# Reshaping a minibinder against a Bacillus glutaredoxin family protein

The binder covered a patch of a Bacillus glutaredoxin family protein made up mostly of one helix face and its neighbouring loops, where hydrophobic side chains lay among charged ones.

Target sequence: MKKEIVLYGNDRCKTCVDAKVWLQENSIPYIMKDVADEANLQEFVKYKEPSIPVLIIKDYKRPTETKIISFNSKSYEQMLKPKK

Starting binder, 94 residues: GFEESKELLREIKKQEGVAELASIAIEIVDRAEKYSKDPDVPLDPEIANYVLALVGRLIARKNPKPAKEIKKIARNIFKDNPDGLKLRDEVLAQ

Modelled complex:
Amino acid sequence: MKKEIVLYGNDRCKTCVDAKVWLQENSIPYIMKDVADEANLQEFVKYKEPSIPVLIIKDYKRPTETKIISFNSKSYEQMLKPKK
Amino acid sequence: GFEESKELLREIKKQEGVAELASIAIEIVDRAEKYSKDPDVPLDPEIANYVLALVGRLIARKNPKPAKEIKKIARNIFKDNPDGLKLRDEVLAQ
């Protein structure tokens, strides 16, 4: 599992909390980046998304990043859970 | 209202060092306007106001010229949302 998963958000945001709960319940390691932190906010604005949460999936083996806007459990399942 | 706020942000966008931040602020205001006309637009106004205040604070720290205008915008957009106003005021006081 050589993917880095970053969640930009804030605990005052219900959909951000829902995203965190889903990730934790599915045992998916992730980095929480709180946008109230100035450095995290500067990173976040470069993705040009005006809303939180935003999930970034970085694949170390590929030069690609995947951006998932808001929380949707189907999207998270499709992108983060292995096919059985 | 909303158009006045976007016009002020477009002027702020021309100022040194804040173009990206002003662009995000404009998009938040635009989405807030759409939400005010159609509540099915996916927006949490309390959180949108909070993010706008965070962006505004960062704009003011990078370029002090627009700081007064940013505080005015943050106060006006969600003036009827008391929970969002409290969060906004906490951010802008820092």
């Amino acid at each position: 599992m050589k993917k880095e998963i970053v969640l930009y958000g804030n605990d005052r945001c219900k959909t951000c909390v829902d995203a965190k709960v889903w990730l934790q319940e599915n045992s998916i390691p992730y980095i929480m980046k709180d946008v109230a932190d100035e450095a995290n906010l500067q990173e976040f604005v470069k993705y040009k998304e005006p809303s939180i949460p935003v999930l970034i999936i970085k694949d170390y083996k590929r030069p690609t990043e995947t951006k998932i806007i808001s929380f949707n459990s189907k999207s998270y399942e499709q992108m983060l859970k292995p096919k059985k | 209202g909303f158009e006045e706020s976007k016009e002020l942000l477009r002027e702020i966008k021309k100022q040194e060092g804040v173009a990206e931040l002003a662009s995000i602020a404009i998009e938040i205001v635009d989405r807030a306007e759409k939400y005010s006309k159609d509540p099915d637009v996916p927006l949490d106004p309390e959180i949108a106001n909070y993010v706008l205040a965070l962006v505004g604070r960062l704009i003011a720290r990078k370029n002090p010229k627009p700081a007064k205008e940013i505080k005015k915008i943050a106060r006006n957009i969600f003036k009827d949302n008391p929970d969002g106003l409290k969060l906004r005021d906490e951010v802008l006081a820092q």

The binder's second helix lay against target V45, K48 and P50, while its third ran from target R12, C13 and I52 across to E38, L41 and Q42. Every structure and every effect on binding described here was computed, not measured.

## A to S at position 48

Binder A48, in the third helix, had no steady contact with the target. Given serine there, the design was expected to surpass the starting binder, and the change was kept. S48 made no steady contact in this model either. Binder K62 reached target Q42, while binder I47 and Y50 left target R12, none of which clearly explained the gain.

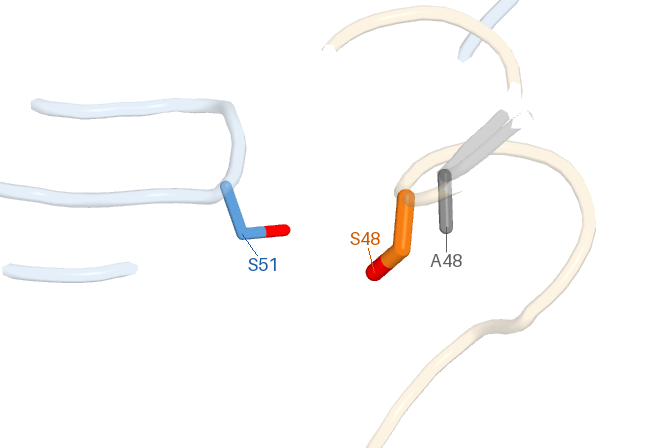
A to S at position 48, with the old side chain gray, the new one orange and target S51 blue. Here and below, any dashes link polar atoms that lie close in one sampled model; the description keeps to bonds found in a majority of the models.

## E to I at position 27, R to F at position 61

Binder E27, in the second helix, rested on target P50, and binder R61, in the third, formed a salt bridge with target E38. Predicted binding suffered badly, and the pair was dropped. No reliable pose emerged, so there were no new contacts to read. Losing the salt bridge was a plausible cause, though neither change was tested alone.

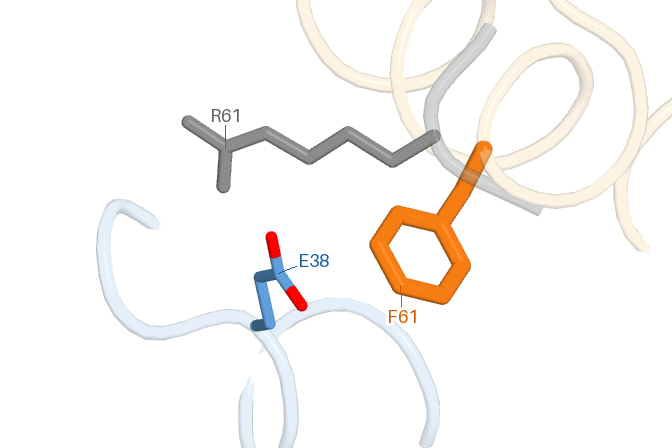
R to F at position 61 beside target E38, with the variant laid onto the earlier pose.

## A to K at position 32, Y to F at position 50, V to T at position 55

Binder A32, in the second helix, had no steady partner. In the third, Y50 hydrogen-bonded to target N10, and V55 grazed target L41 and V45. The modelled interface was plausibly as stable as before, and the changes were not kept. F50 lay against target N10 and R12, T55 brushed target L41, and K32 found no partner. New contacts with target R12, including a salt bridge from binder D83, may have offset the lost hydrogen bond.

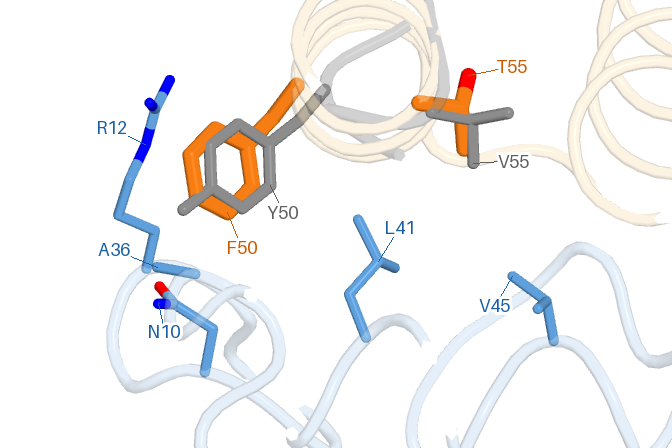
Y to F at position 50 and V to T at position 55, with target N10, R12, A36, L41 and V45.

## K to R at position 37, Y to F at position 50, R to F at position 88

Binder K37 and R88, in the second and fifth helices, made no steady target contact, while Y50 hydrogen-bonded to target N10. With these changes, predicted affinity rose, and all three joined S48 in the best design so far. F50 again met target N10 and R12, and binder E27 and I28 engaged target K48, E27 through a salt bridge. R37 and F88 stayed off the target, so any contribution from them was presumably indirect.

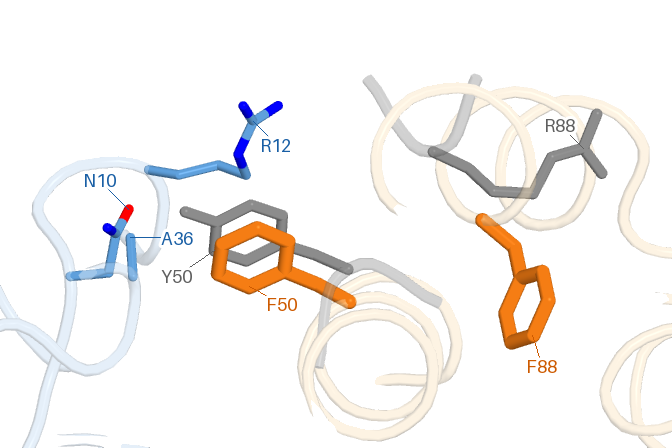
Y to F at position 50 and R to F at position 88, with target N10, R12 and A36.

## R to Y at position 31, S to W at position 48

Binder R31, in the second helix, hydrogen-bonded to the backbone of target Y47 and K48 and paired with target E49. Binder S48 by now bonded to the backbone of target P50. In silico, this looked like a large downgrade, and it was discarded. Y31 retained only target P50, which W48 scarcely reached. Tyrosine could not replace arginine's charge, and tryptophan was probably too bulky so near the loop.

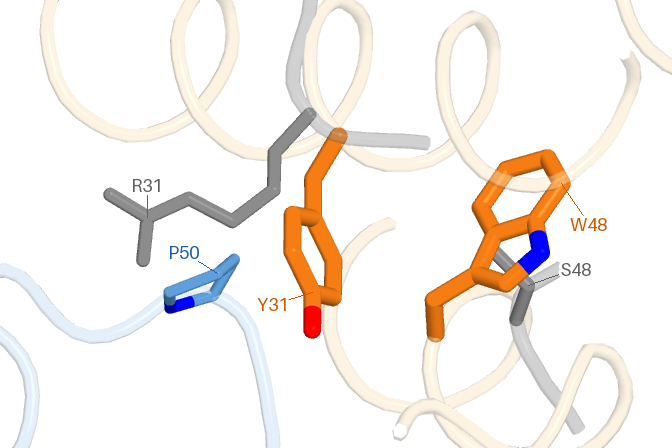
R to Y at position 31 and S to W at position 48 near target P50, with the old binder laid onto the new pose.

## L to E at position 43, S to N at position 48, R to A at position 57

Binder L43, in a loop, leaned on target P50, whose backbone bonded to binder S48. Binder R57, in the third helix, grazed target A36. Computationally, the design bound far less favorably than the best design so far. E43 and A57 had no steady contacts, N48 only brushed the loop, and binder F50 left target N10 and R12. A carboxylate was probably a poor replacement for leucine against proline, but the blame could not be divided.

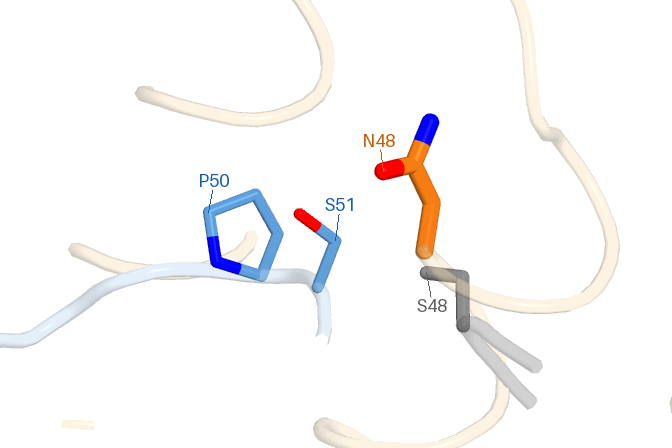
S to N at position 48, with target P50 and S51.

## L to I at position 58, L to F at position 87

Binder L58, in the third helix, nestled among target E38, L41 and Q42, and binder L87, in the fifth, touched target R12. The design was expected to fall short of the best design so far. F87 still met target R12, but I58 reached only target L41. Isoleucine branches closer to the backbone than leucine, which probably left this site less well filled.

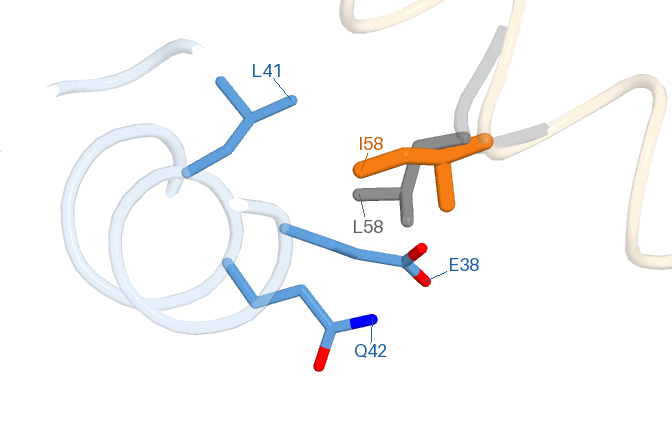
L to I at position 58, with target E38, L41 and Q42.

## A to L at position 32, L to Y at position 54

Binder A32 now sat against target P50, and binder L54, in the third helix, covered target V35, A36 and L41. Binding suffered heavily in the prediction. L32 lost the proline, Y54 kept only target A36, and binder E27 and I28 let go of target K48. Either larger side chain could have disturbed a close fit.

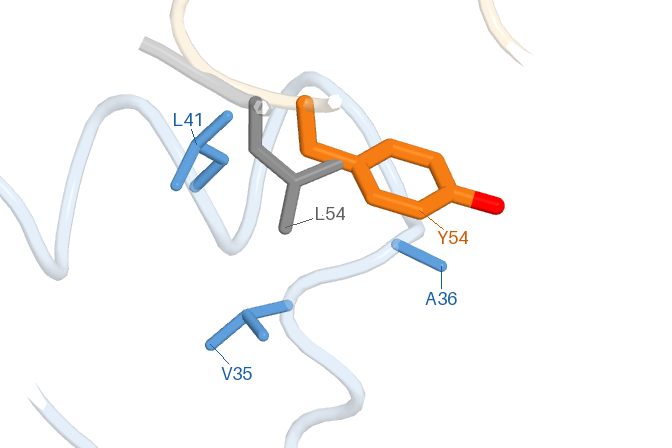
L to Y at position 54, with target V35, A36 and L41.

## P to K at position 64

Binder P64 lay in the loop after the third helix, without steady target contact. With lysine there, the modelled interface was plausibly much less stable. K64 had no partner either, yet binder R31 lost its bond to target Y47, and binder Y35 left target E49 and I69. Proline restricts the backbone, so it may have helped hold the helices in position from a distance.

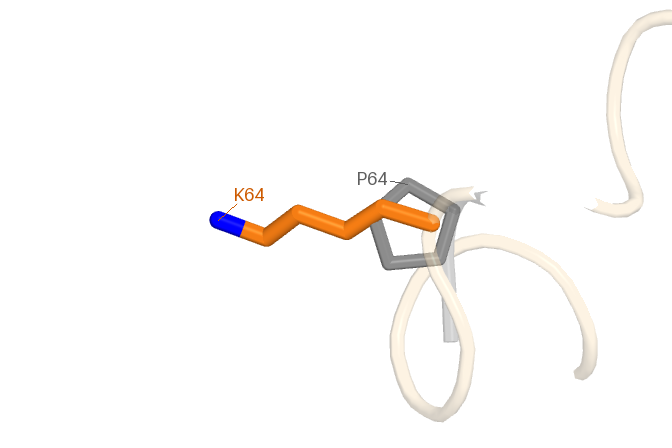
P to K at position 64, with no target residue close enough to draw.

## A to R at position 32, N to D at position 49

Binder A32 touched target P50, while N49, in the binder's third helix, had no steady partner. With both changed, predicted affinity fell. Neither new residue engaged the target, and binder E27 and I28 again lost target K48. Arginine may have fitted poorly beside the proline, although lysine had been tolerated earlier, before position 32 made that contact.

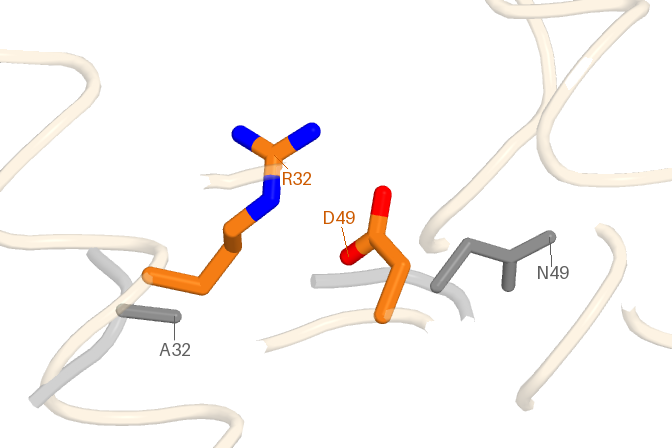
A to R at position 32 and N to D at position 49, with the old binder laid onto the new pose and no target residue near enough to draw.

## L to K at position 58, L to E at position 87

Binder L58 lay against target E38, L41 and Q42, and binder L87 against target R12. Checked in silico, the charged pair looked like a downgrade. Yet K58 kept all three neighbours and added a salt bridge to target E38, while E87 formed one with target R12. Exposed salt bridges often barely repay the cost of shedding water, so these may have been worth less than leucine's hydrophobic contact.

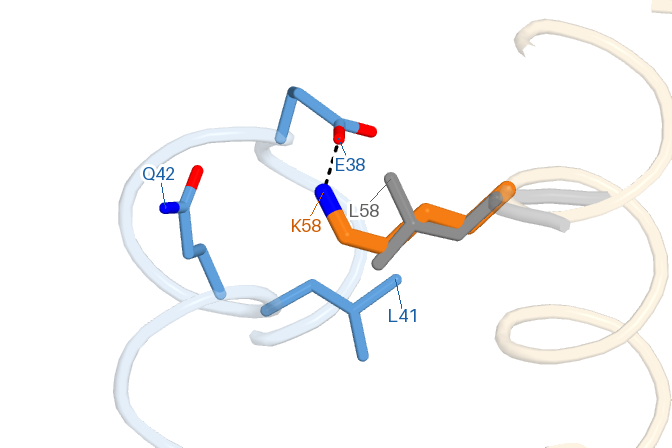
L to K at position 58, with target E38, L41 and Q42.

## I to V at position 28, L to S at position 58

Binder I28, in the second helix, spanned target K48, E49 and P50, and binder L58 met target E38, L41 and Q42. Computationally, the design bound less favorably than the best design so far. The pose shifted, leaving V28 with only target P50 and S58 with a hydrogen bond to target E38. Serine was probably too small and polar to stand in for leucine.

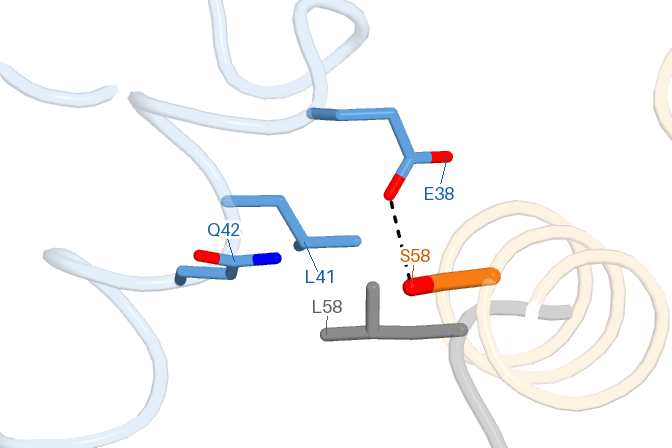
L to S at position 58, with target E38, L41 and Q42.

## R to D at position 31

Binder R31 held the target's Y47 to P50 stretch through backbone hydrogen bonds, packing and a salt bridge, despite lying near the like charge of target K67. Given aspartate, the design was expected to bind less well than the best design so far. D31 merely grazed target P50, and binder E27 and I28 lost target K48. Aspartate was probably too short to reach the loop and was likely repelled by target E49.

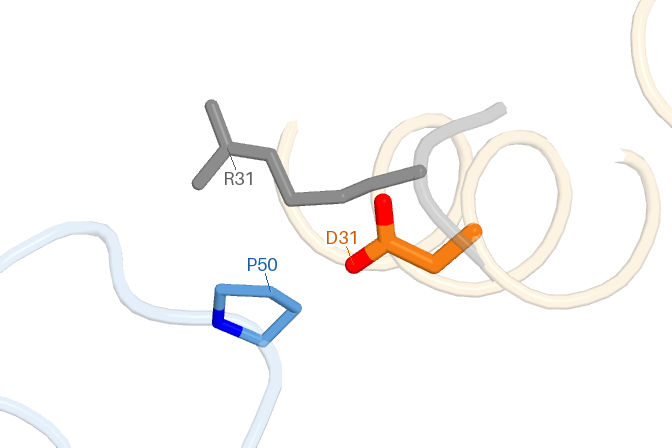
R to D at position 31 near target P50, with the old binder laid onto the new pose.

## L to I at position 21, A to W at position 32, K to E at position 71

Binder L21 and K71, in the second and fourth helices, had no steady partners, while A32 rested on target P50. Predicted binding suffered severely. I21 brushed target V45, W32 and E71 made no steady contact, and binder E27 and I28 came off target K48. The same loss had accompanied leucine and arginine at position 32, suggesting little spare room in this pose.

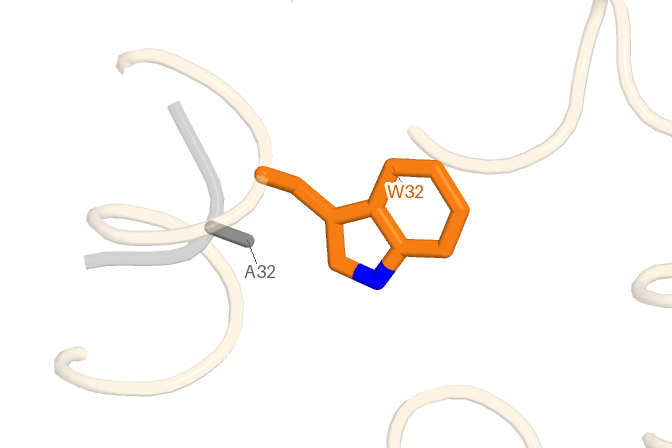
A to W at position 32, with the old binder laid onto the new pose and no target residue near enough to draw.

## L to Q at position 43, L to F at position 54, R to N at position 61

Binder L43 touched target P50, binder L54 covered target V35, A36 and L41, and binder R61 paired with target E38. The computed interface was plausibly far less stable afterwards. F54 preserved leucine's contacts, but Q43 left the proline and N61 hardly reached the glutamate. Those losses seemed the likelier causes, although binder F50 and V51 also slipped from target N10 and I52, respectively.

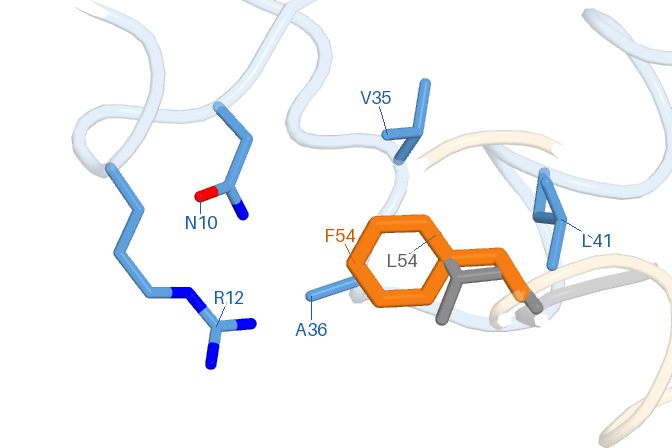
L to F at position 54, with target N10, R12, V35, A36 and L41.

## G to L at position 56, L to F at position 92

Neither binder G56, in the third helix, nor L92, in the fifth, had steady target contact. With these changes, predicted affinity rose sharply, and both were kept. The new residues also stayed off the target. Binder E90 gained a salt bridge to target R12 as binder L87 left it, and binder S48 lost its bond to target P50. Leucine favors a helix more than glycine does, and either change might have improved internal packing, but neither was isolated.

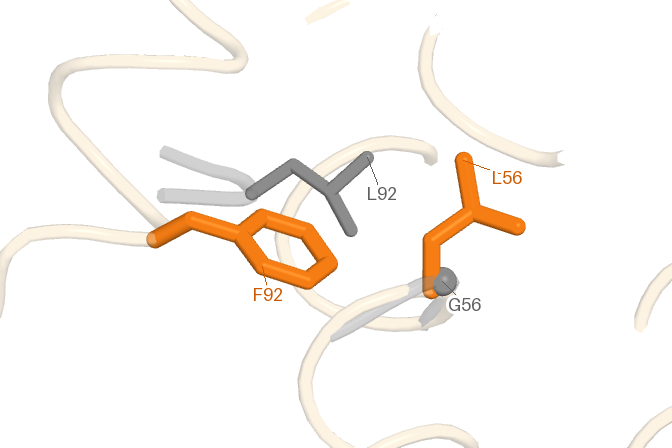
G to L at position 56 and L to F at position 92, with no target residue close enough to draw.

## I to V at position 28, S to A at position 48, F to Y at position 50

Binder I28 touched target K48 and P50, binder S48 grazed target P50 and S51, and binder F50 lay on target N10 and R12. Computationally, the design bound comparably to the best design so far, which stayed in place. The contacts persisted, and Y50 added a hydrogen bond to target N10. The interface apparently tolerated these conservative swaps, and serine's early advantage was no longer evident.

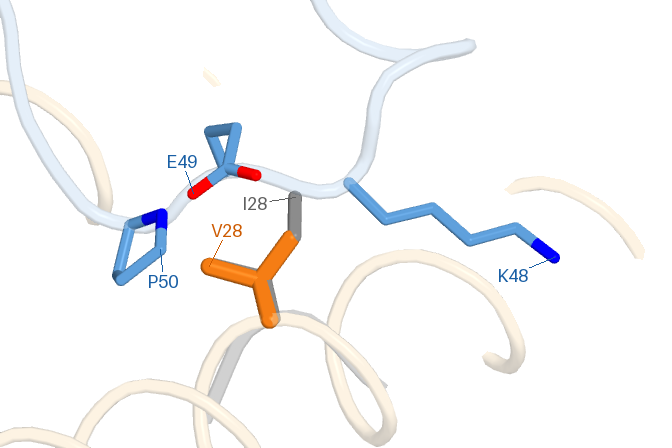
I to V at position 28, with target K48, E49 and P50.

## What this target wants from a binder

The best design overall was the one that introduced L56 and F92, on top of R37, S48, F50 and F88. It was predicted to bind far better than the start, with a confidently modelled interface.

Final sequence: GFEESKELLREIKKQEGVAELASIAIEIVDRAEKYSRDPDVPLDPEISNFVLALVLRLIARKNPKPAKEIKKIARNIFKDNPDGLKLFDEVFAQ

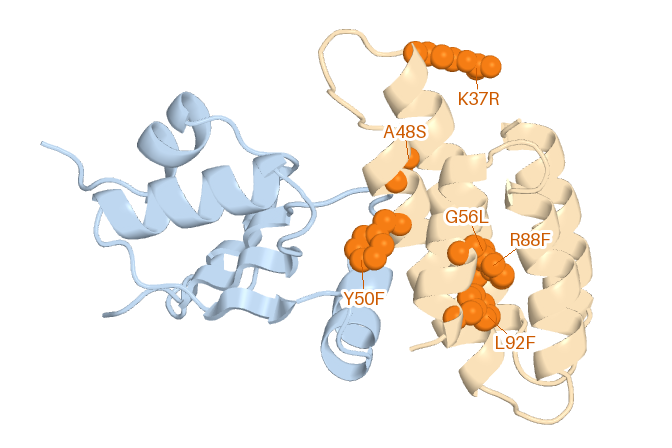
The final complex, with the target pale blue, the binder pale orange and side chains that differ from the start as orange spheres.

Around the target's K48 to P50 loop, the predictions favored a long, positive side chain at binder position 31, where arginine paired with target E49 and bonded to the backbone. Binder E27 complemented target K48, and binder Y35 hydrogen-bonded to target E49. Near target P50, the better designs had isoleucine or valine at binder position 28, alanine at 32, leucine at 43, and serine or alanine at 48.

Along the binder's third helix, the predictions favored phenylalanine or tyrosine at 50 against target N10 and R12, leucines at 54 and 58 around target L41, and arginine at 61 opposite target E38. Binder I24, I47 and V51 supplied further hydrophobic contact, and binder E90 paired with target R12, though these were never varied.

The predictions disfavored an acid at binder position 31 and lysine in place of proline at 64. Less certainly, because the changes came in groups, they disfavored bulk at 32 or 48, polar residues at 43, aromatics at 54, and replacing L58 or R61. The largest predicted gain came from residues with no steady target contact, suggesting that support for the binding helices deserved as much attention as the interface itself.